The surface this antibody covers on its target, a cupin, is built mostly from a short helical stretch and the loop that follows it, with nearby strands and loops forming the rim. It mixes exposed hydrophobic side chains with charged groups and accessible backbone. Every structure and binding effect described here comes from computation, and none has been measured at the bench.

The target sequence: MKAGTGQAEVRSFGKPDEVREFPNGKLELLQVGGTVIGRATFKPGWRWSTSIQPLVGTKSCEAPHFQYHVAGRIHVVMDDGKEFDCGPGDVSLLPEGHDAWVIGDEPAVVVDFQGMADYAKNNL

The starting antibody: VH: EVQLEESGPELVKPGASVKISCKASGYSITNSHMNWLRQKPGQGLEWIGWVFDTTTLYNEKFKDKATLTADTSSSIVYMHLSSLTSDDNAVYFCTRSDFRDPRDYWGEGTLLTVSS VL: DILMTQTPLSLPVSLGDQASISCRSSQSLLNVYGINPLEWYLQKPGQSPTLLIYKASKRISGVPDRFSGSGSGTDFTLKISRVEAEDLGVYYCFQLLNMQYTFGAGTKLEVK

Predicted structure:
């Protein structure tokens, strides 16, 4: 996939191309340069295994993620048992196969540069 | 290694309630989906719901019939079935799903007989 | 509700034959990850069901390679390349999409 056709673009999550809602959160999508960039907002109490798993039916999140963490904190557990906390300013690269949940009482906000293309092609 | 032990057979009268238990040995259920299903005599399988710690999801058909709870400290899940009729005659299975293991583990089933 | 239609309901075979079981959903099962949360189970007489295939085509560890799952969207197939006596029983497909987890009615695989 190529990034753009050589044309400059500026897009804003203030005017998303699509908003998808799920239990305890939402995903805002932008198409930029032939790719899809997502901004996800997760409320306290969000956990992939309880909020998303019922919708998609896999045992863990199968989307790889390349994310910038804007706000809040998220705990991640990989299928192999490795664990991470991610907070504001962190950049994470997560392969497919993980669970995750919001830590604490503040919403978590992430910008996702990878794995959101499936959301643009498929219903959530 | 992982074994699910369901409570024994139940014989009850119409209108009664019953509580069926499922104990997991060899593993904690803290990070597991604990499902309940039923199979009526000579018929297929129906999913009733799951419990994950304090979070539950129910098949809409069963939301007024079944209540699922978990005691994660003892690794036991419970299913409470209310207002029983002969339509509830079935074997009830518990299952355990863990995100790090594609295999499911199944109990042997609990036979429920509702008869007057 | 997502309806799962299995065919045939009864499949008599001779041992060594190939067997093919179809499962059709009333809606596409393809999720946002591009994965079909479609499972195949075998229930032998007097036993609990055993998971054979997940994500439509992935075999559980220990399941013989004579079992294969295929399909996407609405049409799914379980094939057994050479049926053995231990394969006899009732096969169910099961879908886990959109909080609407449903089973097919089952296919009884039995000796002619």
């Amino acid at each position: 996939m190529k990034a753009g056709t050589g044309q400059a673009e500026v897009r804003s999550f203030g005017k998303p191309d699509e908003v998808r809602e799920f239990p305890n959160g939402k995903l805002e999508l932008l198409q930029v340069g032939g790719t899809v960039i997502g901004r996800a907002t997760f409320k306290p109490g969000w956990r992939w295994s309880t909020s998303i798993q019922p919708l998609v039916g896999t045992k863990s999140c199968e989307a790889p993620h390349f994310q910038y963490h804007v706000a809040g904190r998220i705990h991640v557990v990989m299928d192999d048992g490795k664990e991470f906390d991610c907070g504001p300013g962190d950049v994470s690269l997560l392969p497919e196969g993980h669970d995750a949940w919001v830590i604490g009482d503040e919403p978590a906000v992430v910008v996702d540069f990878q794995g959101m293309a499936d959301y643009a092609k498929n219903n959530l | 290694e992982v074994q699910l032990e369901e409570s024994g057979p139940e014989l009850v009268k119409p209108g009664a309630s019953v509580k069926i238990s499922c104990k997991a040995s060899g593993y904690s259920i803290t990070n597991s989906h604990m499902n309940w299903l039923r199979q009526k005599p000579g018929q297929g399988l129906e999913w009733i719901g799951w419990v994950f710690d304090t979070t539950t999801l129910y098949n809409e058909k069963f939301k007024d019939k079944a209540t699922l709870t978990a005691d994660t400290s003892s690794s036991i899940v419970y299913m409470h079935l209310s207002s029983l009729t002969s339509d509830d005659n079935a074997v009830y299975f518990c299952t355990r799903s863990d995100f790090r293991d594609p295999r499911d583990y199944w109990g042997e089933g609990t036979l429920l007989t509702v008869s007057s | 509700d997502i309806l799962m239609t299995q065919t045939p309901l009864s499949l008599p075979v001779s041992l060594g034959d190939q067997a093919s079981i179809s499962c059709r959903s009333s809606q596409s099962l393809l999720n946002v990850y591009g994965i079909n949360p479609l499972e195949w189970y075998l229930q032998k007489p007097g036993q609990s069901p055993t998971l054979l295939i997940y994500k439509a085509s992935k075999r559980i560890s220990g399941v013989p390679d004579r079992f294969s799952g295929s399909g996407s969207g609405t049409d799914f197939t379980l094939k057994i390349s050479r049926v053995e006596a231990e394969d006899l029983g009732v096969y169910y497909c099961f879908q886990l999409l959109n909080m609407q987890y449903t089973f097919g009615a089952g296919t009884k695989l039995e000796v002619k």

Residues are numbered sequentially along each chain, not by an antibody convention. At the outset, the heavy chain's first two binding loops cover the target from Arg47 to Pro54, and its third loop, CDR-H3, reaches Lys59. The light chain follows Pro54 through Ala63. Each step is compared with the parent, the best design so far.

The first step puts isoleucine in place of light-chain Leu30, and the design ranks about the same. Neither side chain makes a lasting contact with the target from this spot in CDR-L1, so exchanging the two isomers has little to act on. The parent is unchanged.

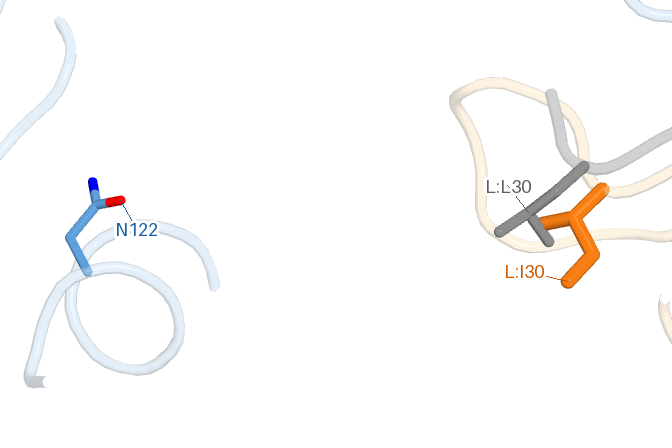
Isoleucine in place of light-chain Leu30 near target Asn122, with the old side chain gray, the new one orange and the target blue. These views use one predicted model apiece and draw its polar contacts as dashes; the text follows the consensus of the predictions, so the two can differ.

Glutamate in place of heavy-chain Asp104, together with phenylalanine in place of light-chain Met99, is predicted to be very harmful. In the parent, Asp104 in CDR-H3 forms a salt bridge with target Lys59. Met99 in CDR-L3 rests against target Pro54 and Leu55 and shares a backbone hydrogen bond with Pro54. The variant cannot be placed reliably on the target, and since the substitutions come together, neither can be singled out. Both are dropped.

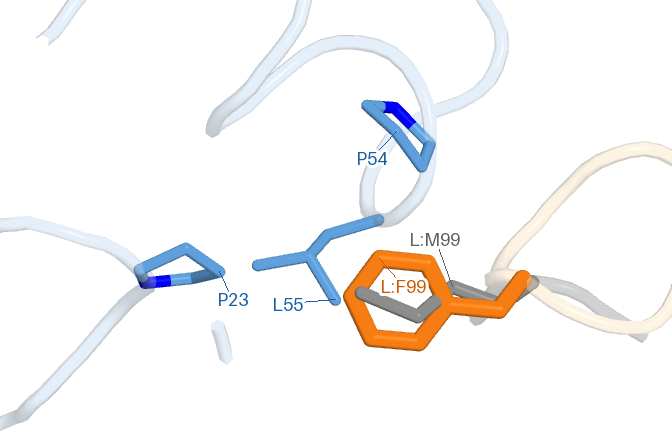
Phenylalanine in place of light-chain Met99, overlaid on the parent's pose beside target Pro23, Pro54 and Leu55.

With leucine in place of heavy-chain Pro102, the design ranks far worse and is discarded. The backbone of this CDR-H3 proline hydrogen-bonds to target Lys59, whereas the variant has no trustworthy bound arrangement. Leucine offers the same backbone carbonyl, so that contact alone does not explain the result. A change in the loop's shape is one possibility.

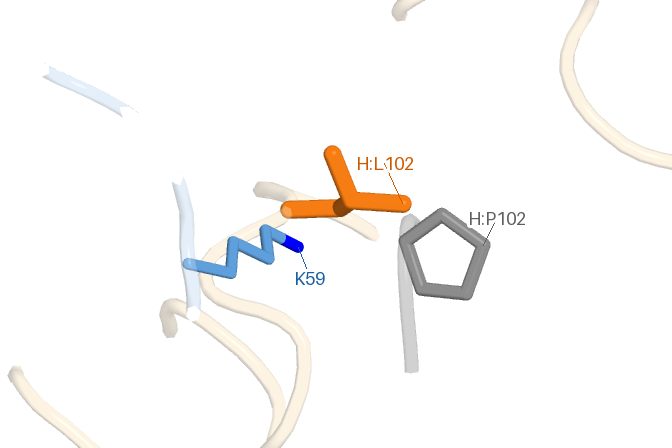
Leucine in place of heavy-chain Pro102, overlaid on the parent's pose near target Lys59.

Next comes valine in place of heavy-chain Thr55, and the modelled interface improves. Both residues lie against target Thr50 from CDR-H2. Valine has nearly the shape of threonine, with a methyl replacing the hydroxyl. That hydroxyl makes no hydrogen bond to the target, so a fully nonpolar side chain probably suits the contact better. This design becomes the parent.

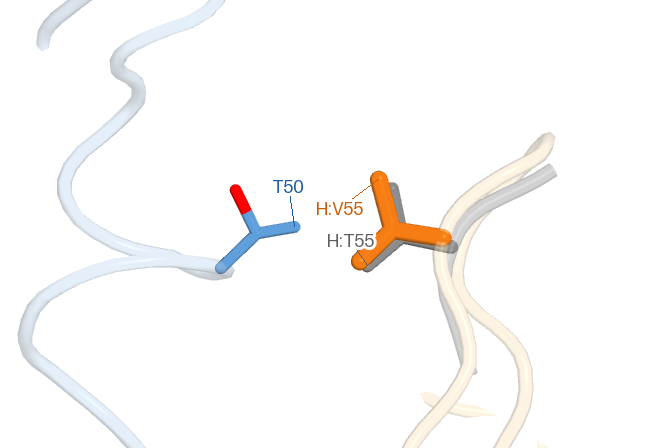
Valine in place of heavy-chain Thr55, next to target Thr50.

Glutamate in place of heavy-chain Phe99 makes the modelled interface deteriorate sharply. The CDR-H3 phenylalanine spreads across target Lys59, Ser60, Val77 and Asp79. Glutamate still touches Lys59 but gives up the others, and it brings its negative charge close to target Asp99. Lost packing and repulsion are the likely costs, and light-chain Val32 also loses a backbone hydrogen bond to target Asn122. Phenylalanine stays.

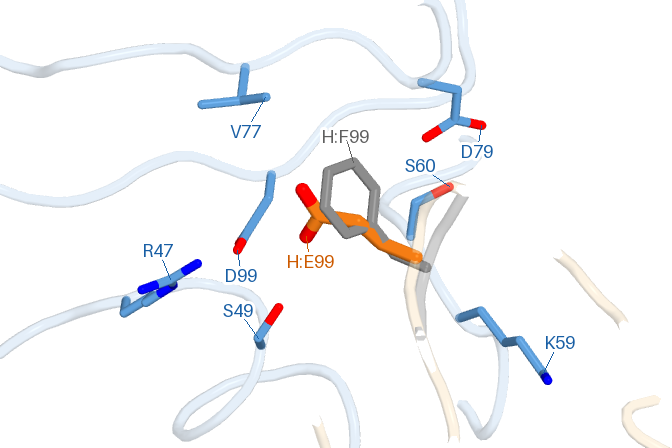
Glutamate in place of heavy-chain Phe99, among target Arg47, Ser49, Lys59, Ser60, Val77, Asp79 and Asp99.

A step combining glutamate in place of heavy-chain Pro102 with tryptophan in place of light-chain Met99 ranks worse. Glu102 keeps the backbone hydrogen bond to target Lys59, which shows that this bond does not require proline. Trp99 likewise keeps methionine's contacts with target Pro54 and Leu55. The losses are nearby: heavy-chain Trp50 comes away from target Pro54, and light-chain Pro37 from target Val56. The pair may shift the fit, though the share of each is unknown, and neither is kept.

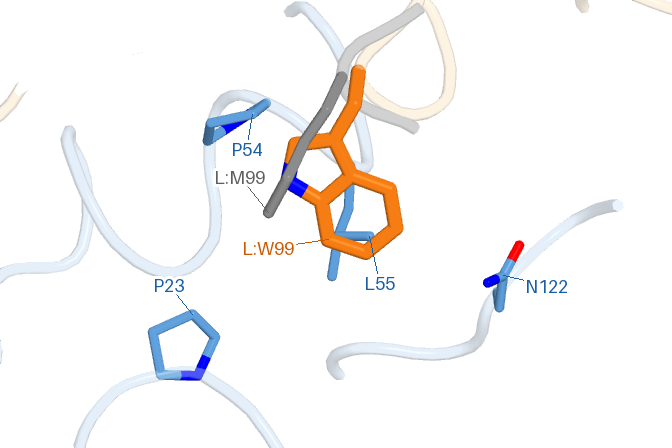
Tryptophan in place of light-chain Met99, with target Pro23, Pro54, Leu55 and Asn122.

Phenylalanine in place of light-chain Gly34 is predicted to be harmless but no better. The glycine, in CDR-L1, only grazes target Asn122, while the ring settles against both Asp118 and Asn122. Meanwhile light-chain Val32 loses its backbone hydrogen bond to Asn122. The gain and loss may cancel, and the parent stands.

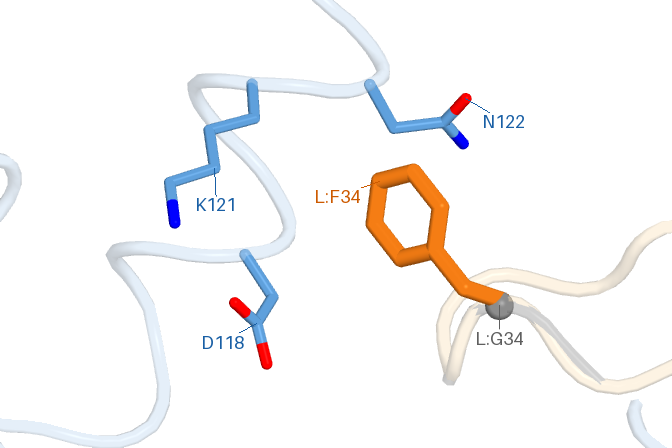
Phenylalanine in place of light-chain Gly34, near target Asp118, Lys121 and Asn122.

The ranking hardly moves with isoleucine in place of heavy-chain Asp104. The salt bridge to target Lys59 disappears, leaving only a glancing contact. In the light chain, Val32 gains packing on target Asp118 and Leu97 on target Val56, while Val32 loses its hydrogen bond to Asn122. The salt bridge appears dispensable, perhaps because these shifts make up for it. Aspartate is retained.

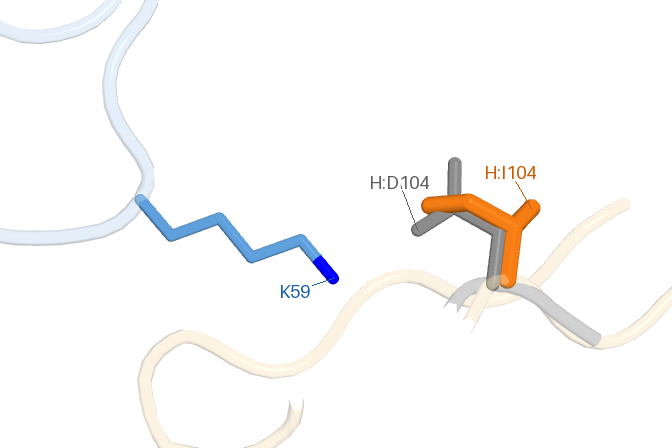
Isoleucine in place of heavy-chain Asp104, beside target Lys59.

Leucine in place of light-chain Asn31, paired with asparagine in place of light-chain Leu96, is predicted to be strongly harmful. Asn31 in CDR-L1 sits against target Val56 and hydrogen-bonds to its backbone, while Leu96 in CDR-L3 brushes target Pro54, Val56 and Gly57. No dependable complex emerges for the variant. Leucine's side chain cannot make asparagine's hydrogen bond, which is a plausible cause, but the new polar group at position 96 could also matter. The pair is set aside.

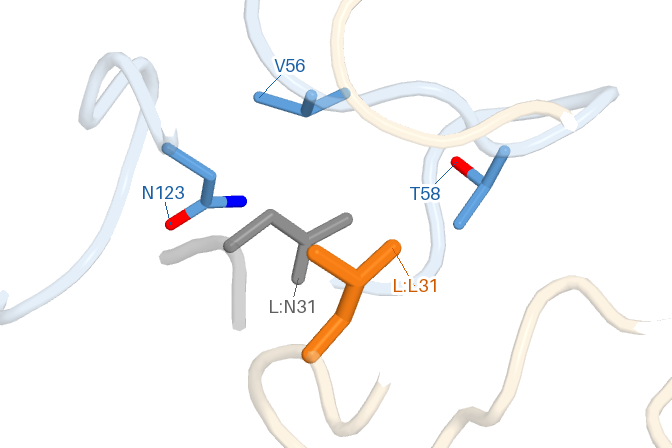
Leucine in place of light-chain Asn31, with target Val56, Thr58 and Asn123.

Methionine in place of light-chain Leu96 leaves the design ranked about level with the parent. Like leucine, it only skims target Pro54, Val56 and Gly57, although neighboring light-chain Leu97 now leans on Val56. The position seems to accept another hydrophobic side chain of similar size, and the substitution is not carried forward.

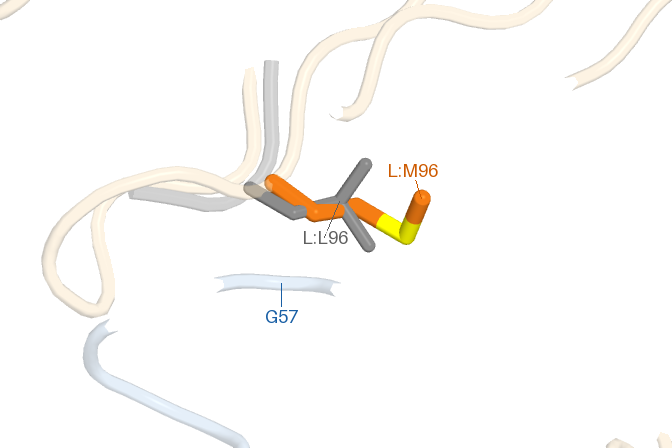
Methionine in place of light-chain Leu96, near target Gly57.

With asparagine in place of light-chain Lys55 and phenylalanine in place of light-chain Tyr101, the design ranks better. Lys55 in CDR-L2 forms a salt bridge with target Glu62, whereas asparagine just reaches target Thr58. In CDR-L3, tyrosine's hydrogen bond to target Gln53 gives way to phenylalanine packing on target Pro54. Heavy-chain Asp101 also loses a backbone hydrogen bond to target Lys59. Polar contacts must compete with water and can be worth little, while aromatic rings pack well against proline. That may explain the gain, but neither substitution is tested alone. Both enter the new parent.

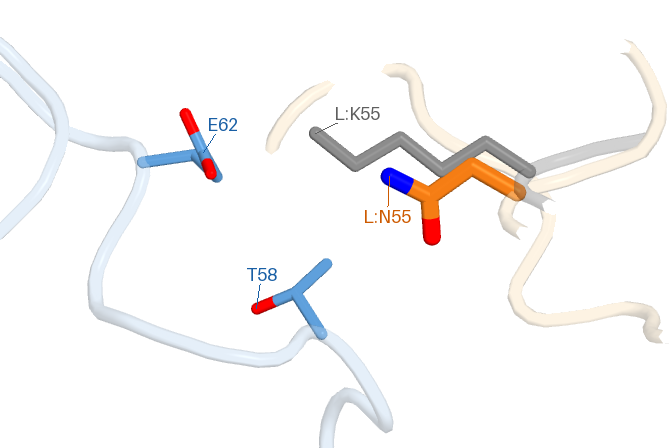
Asparagine in place of light-chain Lys55, with target Thr58 and Glu62.

The modelled interface deteriorates badly with tryptophan in place of heavy-chain Ser97. This small CDR-H3 residue lies just within reach of target Lys59, and the variant finds no convincing position on the target. There may be no room for an indole ring without displacing the loop. Serine remains.

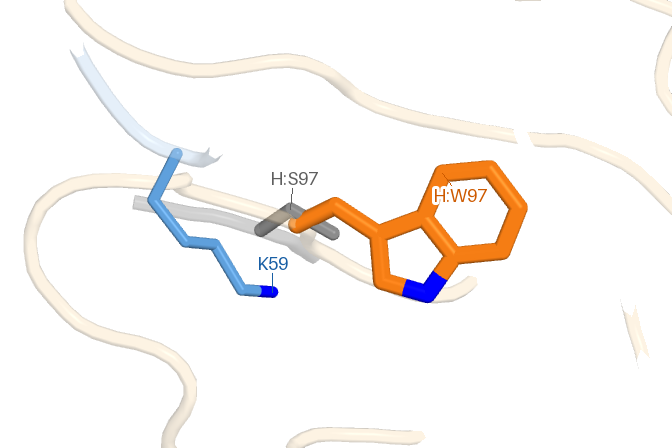
Tryptophan in place of heavy-chain Ser97, overlaid on the parent's pose near target Lys59.

One position along, tryptophan in place of heavy-chain Asp98 is predicted to be helpful. Neither residue holds a steady contact with the target, so the effect is probably indirect. Heavy-chain Arg100 gains a hydrogen bond to the backbone of target Asp79 and packs against target Gly81, while heavy-chain Asp104 loses its salt bridge to target Lys59. These changes suggest that CDR-H3 settles differently. The variant takes over as parent.

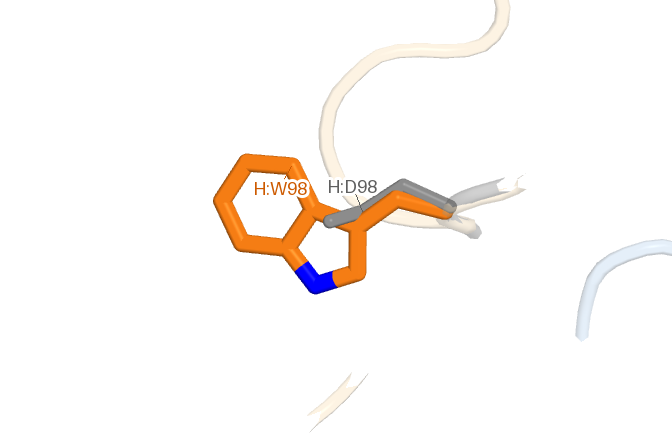
Tryptophan in place of heavy-chain Asp98, with no target residue close enough to be drawn.

Leucine in place of light-chain Ile35 is predicted to be neutral. Both isomers rest on target Thr58 and Glu62 from CDR-L1, and light-chain Tyr33 picks up a contact with Thr58. The position of the branch seems to matter little here, and the parent keeps isoleucine.

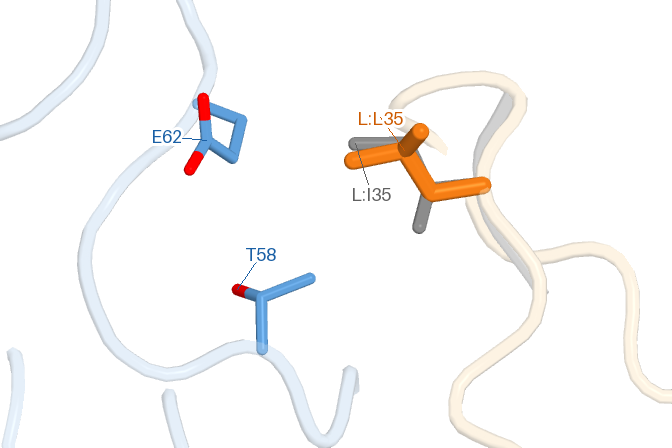
Leucine in place of light-chain Ile35, against target Thr58 and Glu62.

The best design overall carries heavy-chain Val55 and Trp98 with light-chain Asn55 and Phe101. It ranks far better than the start and its interface is modelled with confidence, though whether it really binds is unknown.

Its sequence: VH: EVQLEESGPELVKPGASVKISCKASGYSITNSHMNWLRQKPGQGLEWIGWVFDTVTLYNEKFKDKATLTADTSSSIVYMHLSSLTSDDNAVYFCTRSWFRDPRDYWGEGTLLTVSS VL: DILMTQTPLSLPVSLGDQASISCRSSQSLLNVYGINPLEWYLQKPGQSPTLLIYNASKRISGVPDRFSGSGSGTDFTLKISRVEAEDLGVYYCFQLLNMQFTFGAGTKLEVK

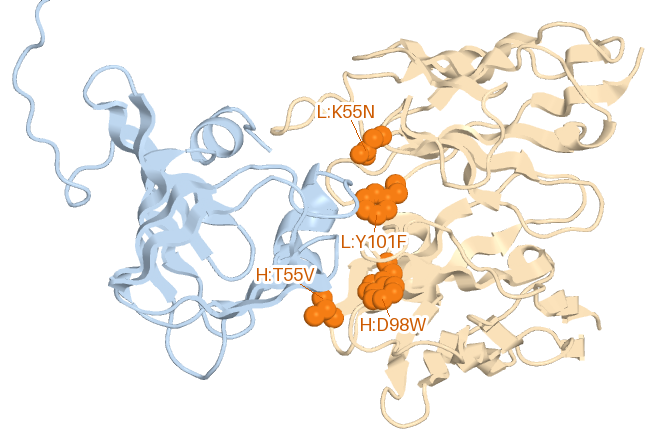
The whole final complex, with the target pale blue, the antibody pale orange and the side chains that differ from the start as orange spheres.

Against this target, the predictions favor nonpolar cover for the helical stretch. Heavy-chain Trp50, Phe52 and Val55 surround target Thr50, while heavy-chain Trp50 and Leu57 join light-chain Met99 and Phe101 around target Pro54. Farther along, a broad aromatic ring at heavy-chain 99 spans target Lys59, Ser60 and Val77, and light-chain Tyr33 packs on target Trp48 and Cys61 through Ala63.

The modelled interface also uses hydrogen bonds to the target's backbone: from light-chain Asn31 to Val56, from the CDR-L3 backbone to Pro54, Leu55 and Gly57, and from heavy-chain His33 and Arg100 to Ser49 and Asp79. The starting salt bridges look replaceable, although target Lys59 ends up paired with light-chain Glu39. The predictions argue against an acid at heavy-chain 99, a bulky ring at heavy-chain 97 and leucine at heavy-chain 102. Replacing light-chain Asn31 or putting an aromatic residue at light-chain 99 calls for caution too, though those changes fare poorly only as parts of pairs and are never tested alone.